The target is a cystatin domain-containing protein from Coffea: MQRARRKDPYADFRQYPTNKLADLDLIHNYIRQIKESDGFDVDVYPGRCFAAVYVPRPEFKEPCQLRTDAIEMSQLALAQFNSDNRDSKGVPYEFQGIERVVSYSCNGEIFLITFQAREAETDDIKTFQAKVFDPPGLDEEEEREVMLVRLKEF

The starting design is a 79-residue minibinder: SRRRRRYRRRYIELIEEFMDLKFEAVEEGDKETIETYKEKAEKKRKKLKKLLEKYNMDPSVNEKFEKDFEKVIYFAFGV

Folding the sequences together gives this model.
């Protein structure tokens, strides 16, 4: 199965202006967001001066391949969560929608997805975090791997 | 395969360790600490380069990683 291509988040790196001092404050705020949220809640992007290791992906908000892929990976993660909780008599959840997508490159891509799902018995909406590895597609036998899926703590 | 997955996990771990080191270097900021983080970063970069060679990774990923490392050093250390 051949996967469709997503926009390379680093393609236009050279277009961003360099600003040595102003960029440092931006970088510090960016680092703080990553550390405080385990990379899930990042909305500051320092551009080429940091090479955008964790990249917020706002294009998920509109129809595109990234949105399709993010939904599929969220559903994969949720299925794993539901399966893991079956033995503990947990209530299954049903996918509702995506709140935020962050990614970084790693010979493939790591996706850090914040999404909502509905608890089957209560209809309560809960927020989940999922870390999913998406392989580069050079080896058709490589599959997505859910590395982490959890309820988001507030 | 399980061997391929194990190498992939190790690669991701090294990438994340390197990212943490880059963040620490930016946050600490003084010259003596900066030199220590440069040495740690170079050690991590060498380990990652060897892993990329063993796993036969796409050269464009390795090149992008090297560019990211240089940018962090430039902004944190002024070199």
């Amino acid at each position: 199965m051949q996967r469709a291509r997503r926009k390379d988040p680093y393609a236009d790196f050279r277009q961003y202006p360099t600003n040595k001092l102003a960029d440092l404050d931006l970088i510090h705020n960016y680092i703080r967001q990553i550390k405080e949220s385990d990379g899930f809640d990042v909305d500051v992007y320092p551009g080429r001066c940091f090479a955008a290791v964790y990249v917020p992906r706002p294009e998920f908000k509109e129809p595109c391949q990234l949105r399709t892929d993010a939904i599929e990976m969220s559903q994969l993660a949720l299925a794993q969560f539901n399966s893991d909780n079956r033995d503990s008599k947990g209530v299954p959840y049903e996918f509702q929608g995506i709140e935020r997508v962050v990614s970084y490159s790693c010979n493939g891509e790591i996706f850090l997805i914040t999404f909502q799902a509905r608890e089957a018995e209560t209809d309560d909406i809960k927020t989940f975090q999922a870390k999913v590895f998406d392989p580069p597609g050079l080896d058709e036998e490589e599959e997505r791997e859910v590395m982490l899926v959890r309820l988001k703590e507030f | 395969s399980r061997r391929r997955r194990r190498y992939r996990r190790r690669y991701i771990e090294l990438i994340e360790e390197f990212m943490d080191l880059k963040f620490e270097a930016v946050e600490e900021g003084d010259k003596e600490t900066i030199e220590t983080y440069k040495e740690k970063a170079e050690k991590k970069r060498k380990k990652l380069k060897k892993l990329l060679e063993k796993y036969n990774m796409d050269p464009s990923v390795n090149e992008k990683f090297e560019k990211d490392f240089e940018k962090v050093i430039y902004f944190a250390f002024g070199v």

The site on the target runs from a helical region (Lys20, His28, Ile31, Ile34, Lys35), past a loop bearing Phe50, Val53 and Tyr54, to strands and loops that present Tyr104, Cys106, Phe133, Lys131 and the acids Asp139, Glu142 and Glu145. The binder lies across it mainly with helix 1, helped by helix 3. All structures and binding effects here are computed, not measured. Each candidate is compared with the template, the best design so far.

The first candidate is I15V/F23M/D30E, all in helix 1. Binder Ile15 grazes target Tyr104, Phe23 packs against target Ile31, Ile34, Phe50 and Tyr54, and Asp30 has no steady partner. Predicted affinity increases, and this becomes the template. In a shifted pose, Val15 meets target Cys106, Met23 keeps the two isoleucines, and Glu30 reaches target Leu24 and His28. Glutamate's extra length may help, but no replacement is tested alone.

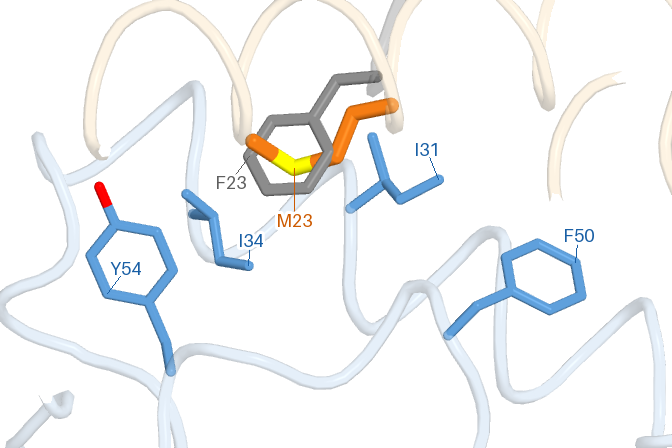
F23M, with the old side chain in gray, the new one in orange, and target Ile31, Ile34, Phe50 and Tyr54 in blue. Each close-up shows one of several predicted models, with close polar atoms joined by dashes; the description keeps to bonds found in a majority of the models.

In Y11F/K22H/F75R, binder Tyr11 starts against target Cys106, Lys22 brushes target Phe50 and Val53, and Phe75 of helix 3 rests on target Ile27 and Phe50. The combination is computed to be unfavorable. The pose moves, with Phe11 still on Cys106, His22 on Phe50, and Arg75 only skimming target Cys49. Trading a well-packed ring for a charge is a plausible cost.

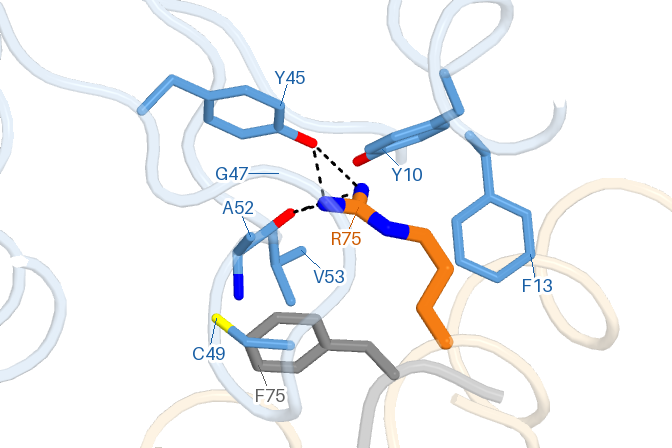
F75R near target Phe13, Tyr45 and Cys49, with the old binder laid onto the new pose.

Next comes R5E/R9N/V15I. Binder Arg5 has no lasting contact, Arg9 forms a salt bridge with target Glu145, and Val15 packs on target Cys106. Predicted affinity decreases sharply, and the binder cannot be placed with confidence. Removing two positive charges and adding a negative one near an acidic patch probably hurts.

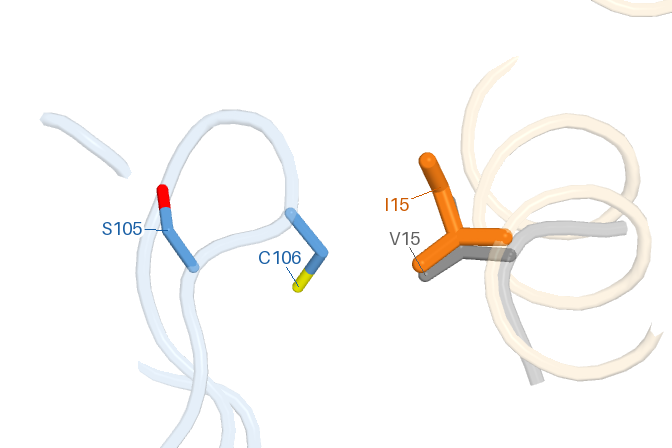
V15I beside target Ser105 and Cys106.

R4Y/R8K/K22M alters two salt bridges, binder Arg4 to target Asp139 and binder Arg8 to target Glu145. Arg8 also lies on target Phe133, while Lys22 lightly touches the Phe50 loop. The result is computed to be unfavorable. In an altered pose, Lys8 keeps both partners, Tyr4 hydrogen-bonds to target Glu142, and Met22 packs on target Phe50 and Ala51. These contacts may not repay the lost charge at position 4.

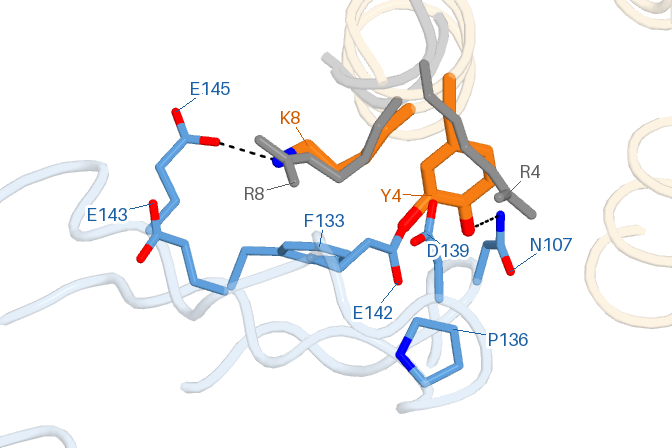
R4Y and R8K near target Phe133, Asp139, Glu142 and Glu145.

K22M/K71W/F75I replaces binder Lys22, at the edge of the Phe50 loop, Lys71, which lies on target Tyr16, and Phe75, on target Ile27 and Phe50. Predicted affinity decreases. The binder repositions, putting Met22 on Phe50 and Trp71 on target Arg48 and Cys49, while Ile75 keeps only Ile27. Isoleucine may be too short to span both partners.

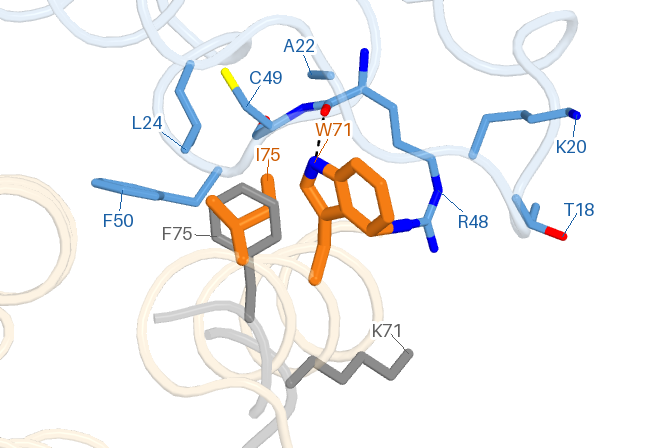
K71W and F75I near target Leu24, Arg48, Cys49 and Phe50.

In R8N/I34G/D68E, only binder Arg8 has steady contacts, with target Phe133 and Glu145. Binder Ile34 is in a loop and Asp68 in helix 3. This candidate is computed to be favorable and takes over as the template. Asn8 stays on Phe133 and exchanges the salt bridge for a hydrogen bond to target Glu142. Gly34 and Glu68 remain off the interface, but could contribute through the binder's own fold.

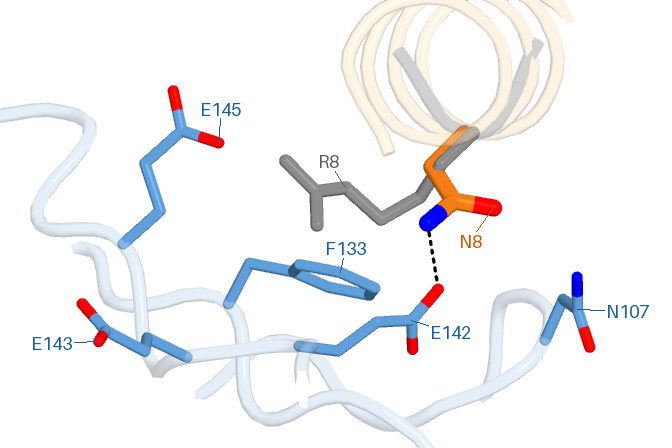
R8N near target Phe133, Glu142 and Glu145.

E16A/M19F/E30Y acts along helix 1. Binder Glu16 packs against and hydrogen-bonds to target Tyr104, and pairs with target Lys131. Met19 lies on target Val53, Tyr54 and Tyr104, and Glu30 hydrogen-bonds to target His28. Predicted affinity decreases greatly. Ala16 has no steady partner, Phe19 trades Tyr104 for target Ile34, which binder Met23 loses, and Tyr30 moves to target Leu24. Binder Lys22 gains a hydrogen bond to the Phe50 backbone, but losing both glutamates' polar contacts likely outweighs it.

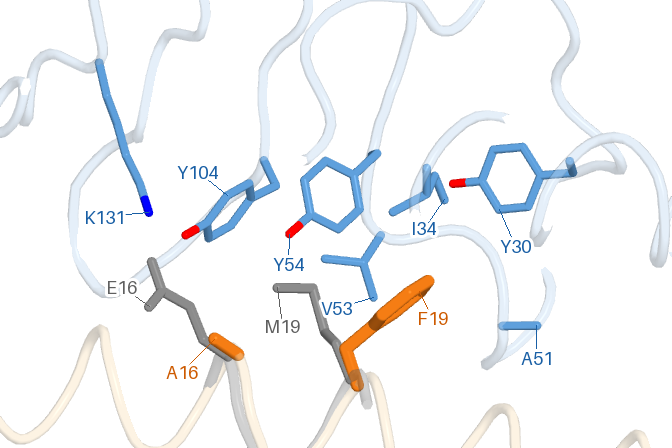
E16A and M19F near target Ile34, Tyr54, Tyr104 and Lys131.

With E16S/Y74N/F75M, the binder changes Glu16, partner of target Tyr104 and Lys131, along with the non-contacting Tyr74 and Phe75, which sits on target Ile27 and Phe50. The set is computed to be strongly unfavorable, with no reliable pose. Serine is short and uncharged, so it could hardly stand in for glutamate, though the helix 3 replacements may share the blame.

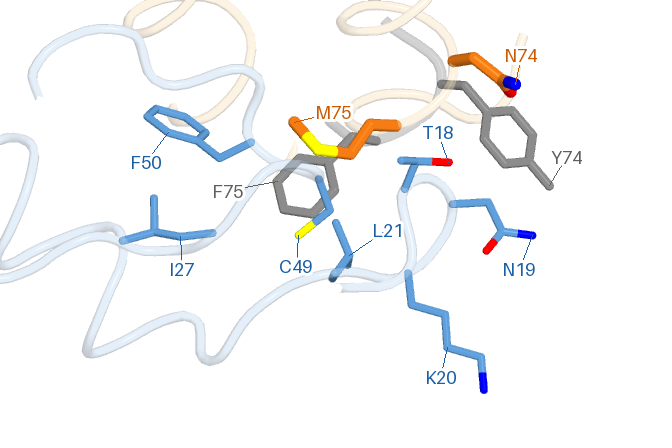
Y74N and F75M near target Lys20, Ile27 and Phe50.

S1A/N8D/K71R involves binder Asn8, on target Phe133 and Glu142, and two glancing contacts, Ser1 with target Glu141 and Lys71 with target Phe50. A large decrease in predicted affinity follows. Ala1 and Arg71 make no steady contact, though binder Lys22 settles on Phe50. Asp8 keeps Phe133 but loses the hydrogen bond, presumably because a carboxylate cannot donate one and repels Glu142.

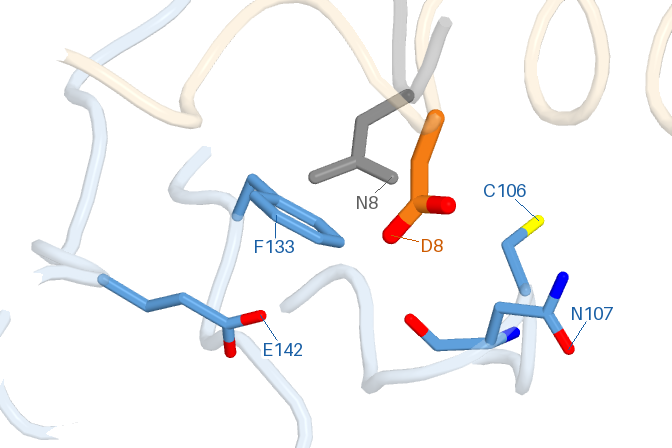
N8D near target Phe133 and Glu142.

R4D is a single replacement of the binder arginine that now pairs with target Glu142. It is computed to be highly unfavorable. Asp4 sits close to target Asp139 and Glu142, and farther along, binder Glu30 stops packing on target His28. Attraction has evidently turned into repulsion.

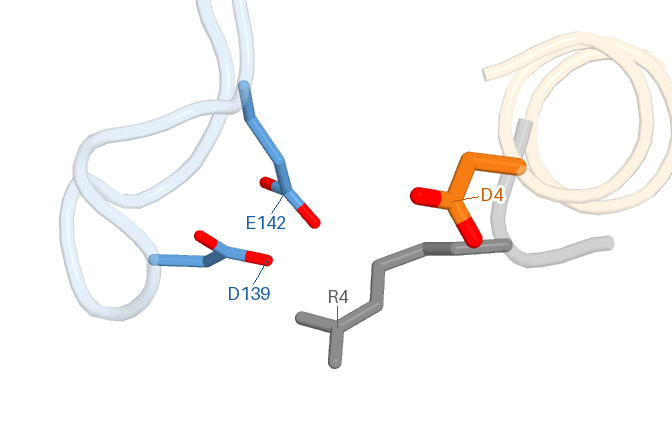
R4D beside target Asp139 and Glu142.

R9Q changes only binder Arg9, which bridges to target Glu145 and packs on target Met147. Predicted affinity decreases steeply, and no trustworthy pose emerges. Glutamine is polar but shorter and neutral, which suggests that this position needs arginine's charge, its reach, or both.

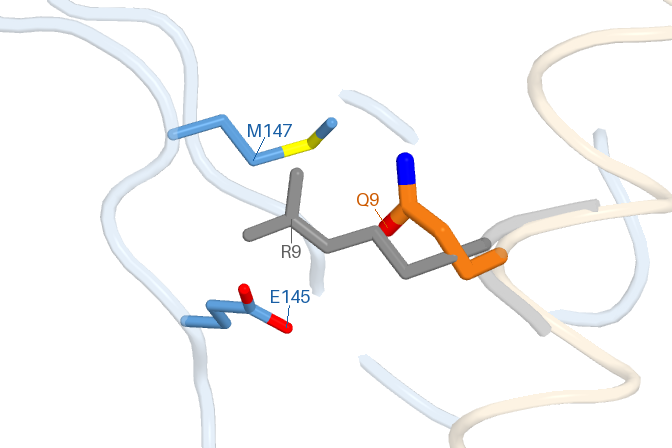
R9Q near target Glu145 and Met147, with the variant laid onto the earlier design's pose.

Y11F/E16Y/F75M touches three parts of the interface: binder Tyr11 on target Cys106 and Asn107, Glu16 on target Tyr104 and Lys131, and Phe75 on target Ile27 and Phe50. The outcome is computed to be very unfavorable, leaving the placement uncertain. Like alanine and serine, tyrosine at 16 cannot form the salt bridge, a likely common cause, although none of them is tested alone.

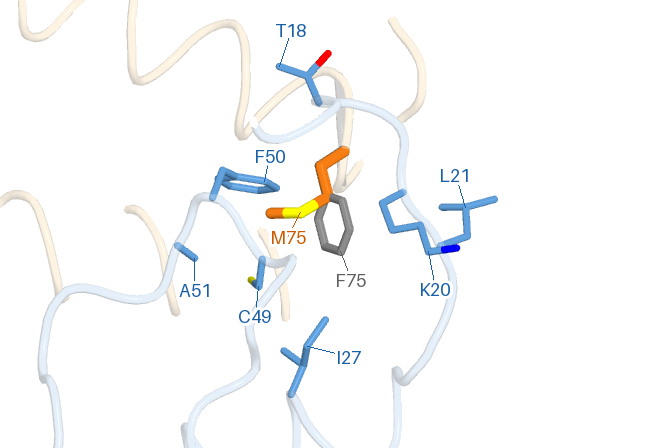
F75M near target Ile27 and Phe50, with the variant laid onto the earlier design's pose.

N8M replaces just binder Asn8, which packs on target Phe133 and hydrogen-bonds to target Glu142. Predicted affinity decreases by a wide margin. Met8 packs on target Asn107 and Phe133, but the hydrogen bond is gone, the pose shifts, and binder Phe75 leaves target Ile27. With the aspartate result, this suggests that position 8 needs a donor for the nearby acids.

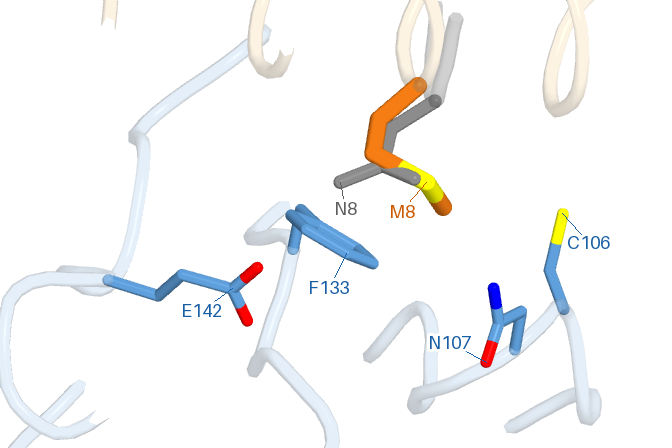
N8M near target Asn107, Phe133 and Glu142.

In R9H/Y11F/F75H, binder Arg9 begins on target Glu145 and Met147, Tyr11 on target Cys106 and Asn107, and Phe75 on target Ile27 and Phe50. Together the replacements are computed to be severely unfavorable, and no dependable pose is found. Histidine is short and mostly neutral, so the lost salt bridge could be explanation enough, as with glutamine at 9.

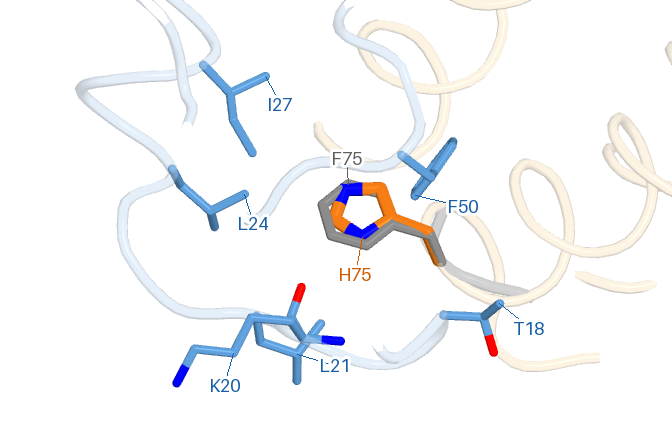
F75H near target Leu24, Ile27 and Phe50, with the variant laid onto the earlier design's pose.

Y7H/Y11F/K22R concerns binder Tyr7, which grazes target Asn107, Tyr11, on target Cys106 and Asn107, and Lys22, which skims target Phe50, Ala51 and Val53. Here predicted affinity decreases. His7 has no steady contact, Phe11 keeps both partners, and Arg22 brushes target residues 49 to 53. These small differences do not clearly explain the result.

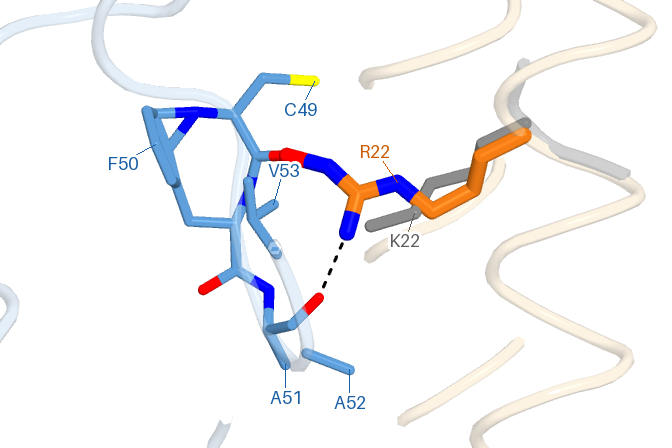
K22R along the target loop from Cys49 to Val53.

Y74P replaces binder Tyr74, a helix 3 residue with no steady target contact. The computed effect is strongly unfavorable. Pro74 makes no steady contact either, yet the pose changes and binder Val15 loses its packing on target Tyr104. Proline lacks the backbone hydrogen that a helix needs, so it probably distorts the support for neighboring Phe75.

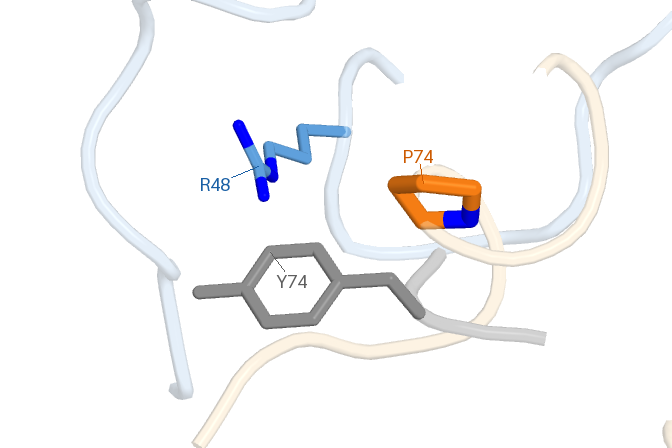
Y74P near target Arg48, with the old binder laid onto the new pose.

K22S changes binder Lys22, in light contact with target Phe50, Ala51 and Val53. Predicted affinity increases, making this the template. Ser22 only grazes Phe50, while binder Met19 stops packing on target Tyr104 and binder Glu27 on target Ile31. The contacts do not explain the gain. A small side chain may fit the loop more easily, consistent with histidine, methionine and arginine appearing here only in unfavorable combinations.

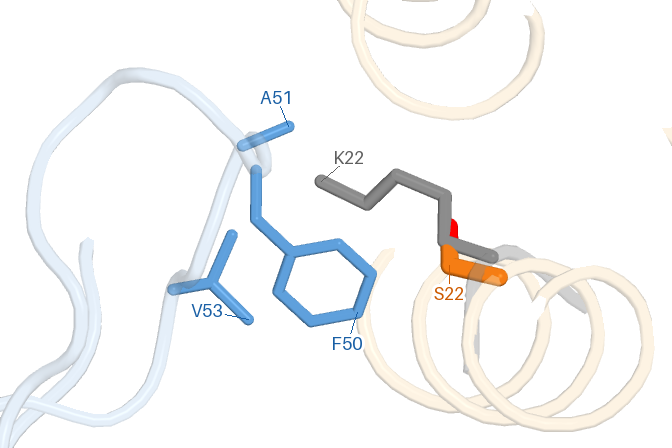
K22S beside target Phe50, Ala51 and Val53.

The best design overall carries R8N/I15V/K22S/F23M/D30E/I34G/D68E. Its modelled interface is confident, and its predicted affinity is far above that of the start. Its sequence is: SRRRRRYNRRYIELVEEFMDLSMEAVEEGEKETGETYKEKAEKKRKKLKKLLEKYNMDPSVNEKFEKEFEKVIYFAFGV

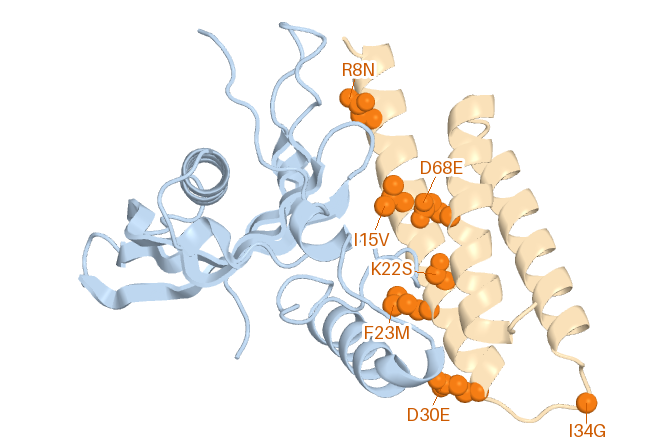
The final complex, with the target in pale blue, the binder in pale orange, and side chains that differ from the start as orange spheres.

The predictions favor a binder whose long helix matches the target's charges around a hydrophobic core. Single replacements give the clearest support to binder Arg4 and Arg9, facing target Glu142 and Glu145, and to a hydrogen-bond donor such as asparagine at 8, over target Phe133. Evidence from combined replacements supports glutamate at 16, for target Tyr104 and Lys131, and at 30, for target His28. Binder Glu27 also pairs with target Lys35, though it is never varied.

The modelled packing comes from binder Tyr11, Ile12 and Val15 around target Cys106, from Met19 on target Phe50, Val53 and Tyr54, and from Met23 and Val26 around target Ile31. On helix 3, binder Val72 meets target Phe50, and Phe75 ends on target Lys20, Leu24 and Ile27. Every candidate that replaces this ring fares worse, though always with other changes. The predictions prefer small serine to lysine at binder position 22, and they disfavor acids at 4 or 8, methionine at 8, neutral residues at 9 or 16, and proline at 74 in helix 3.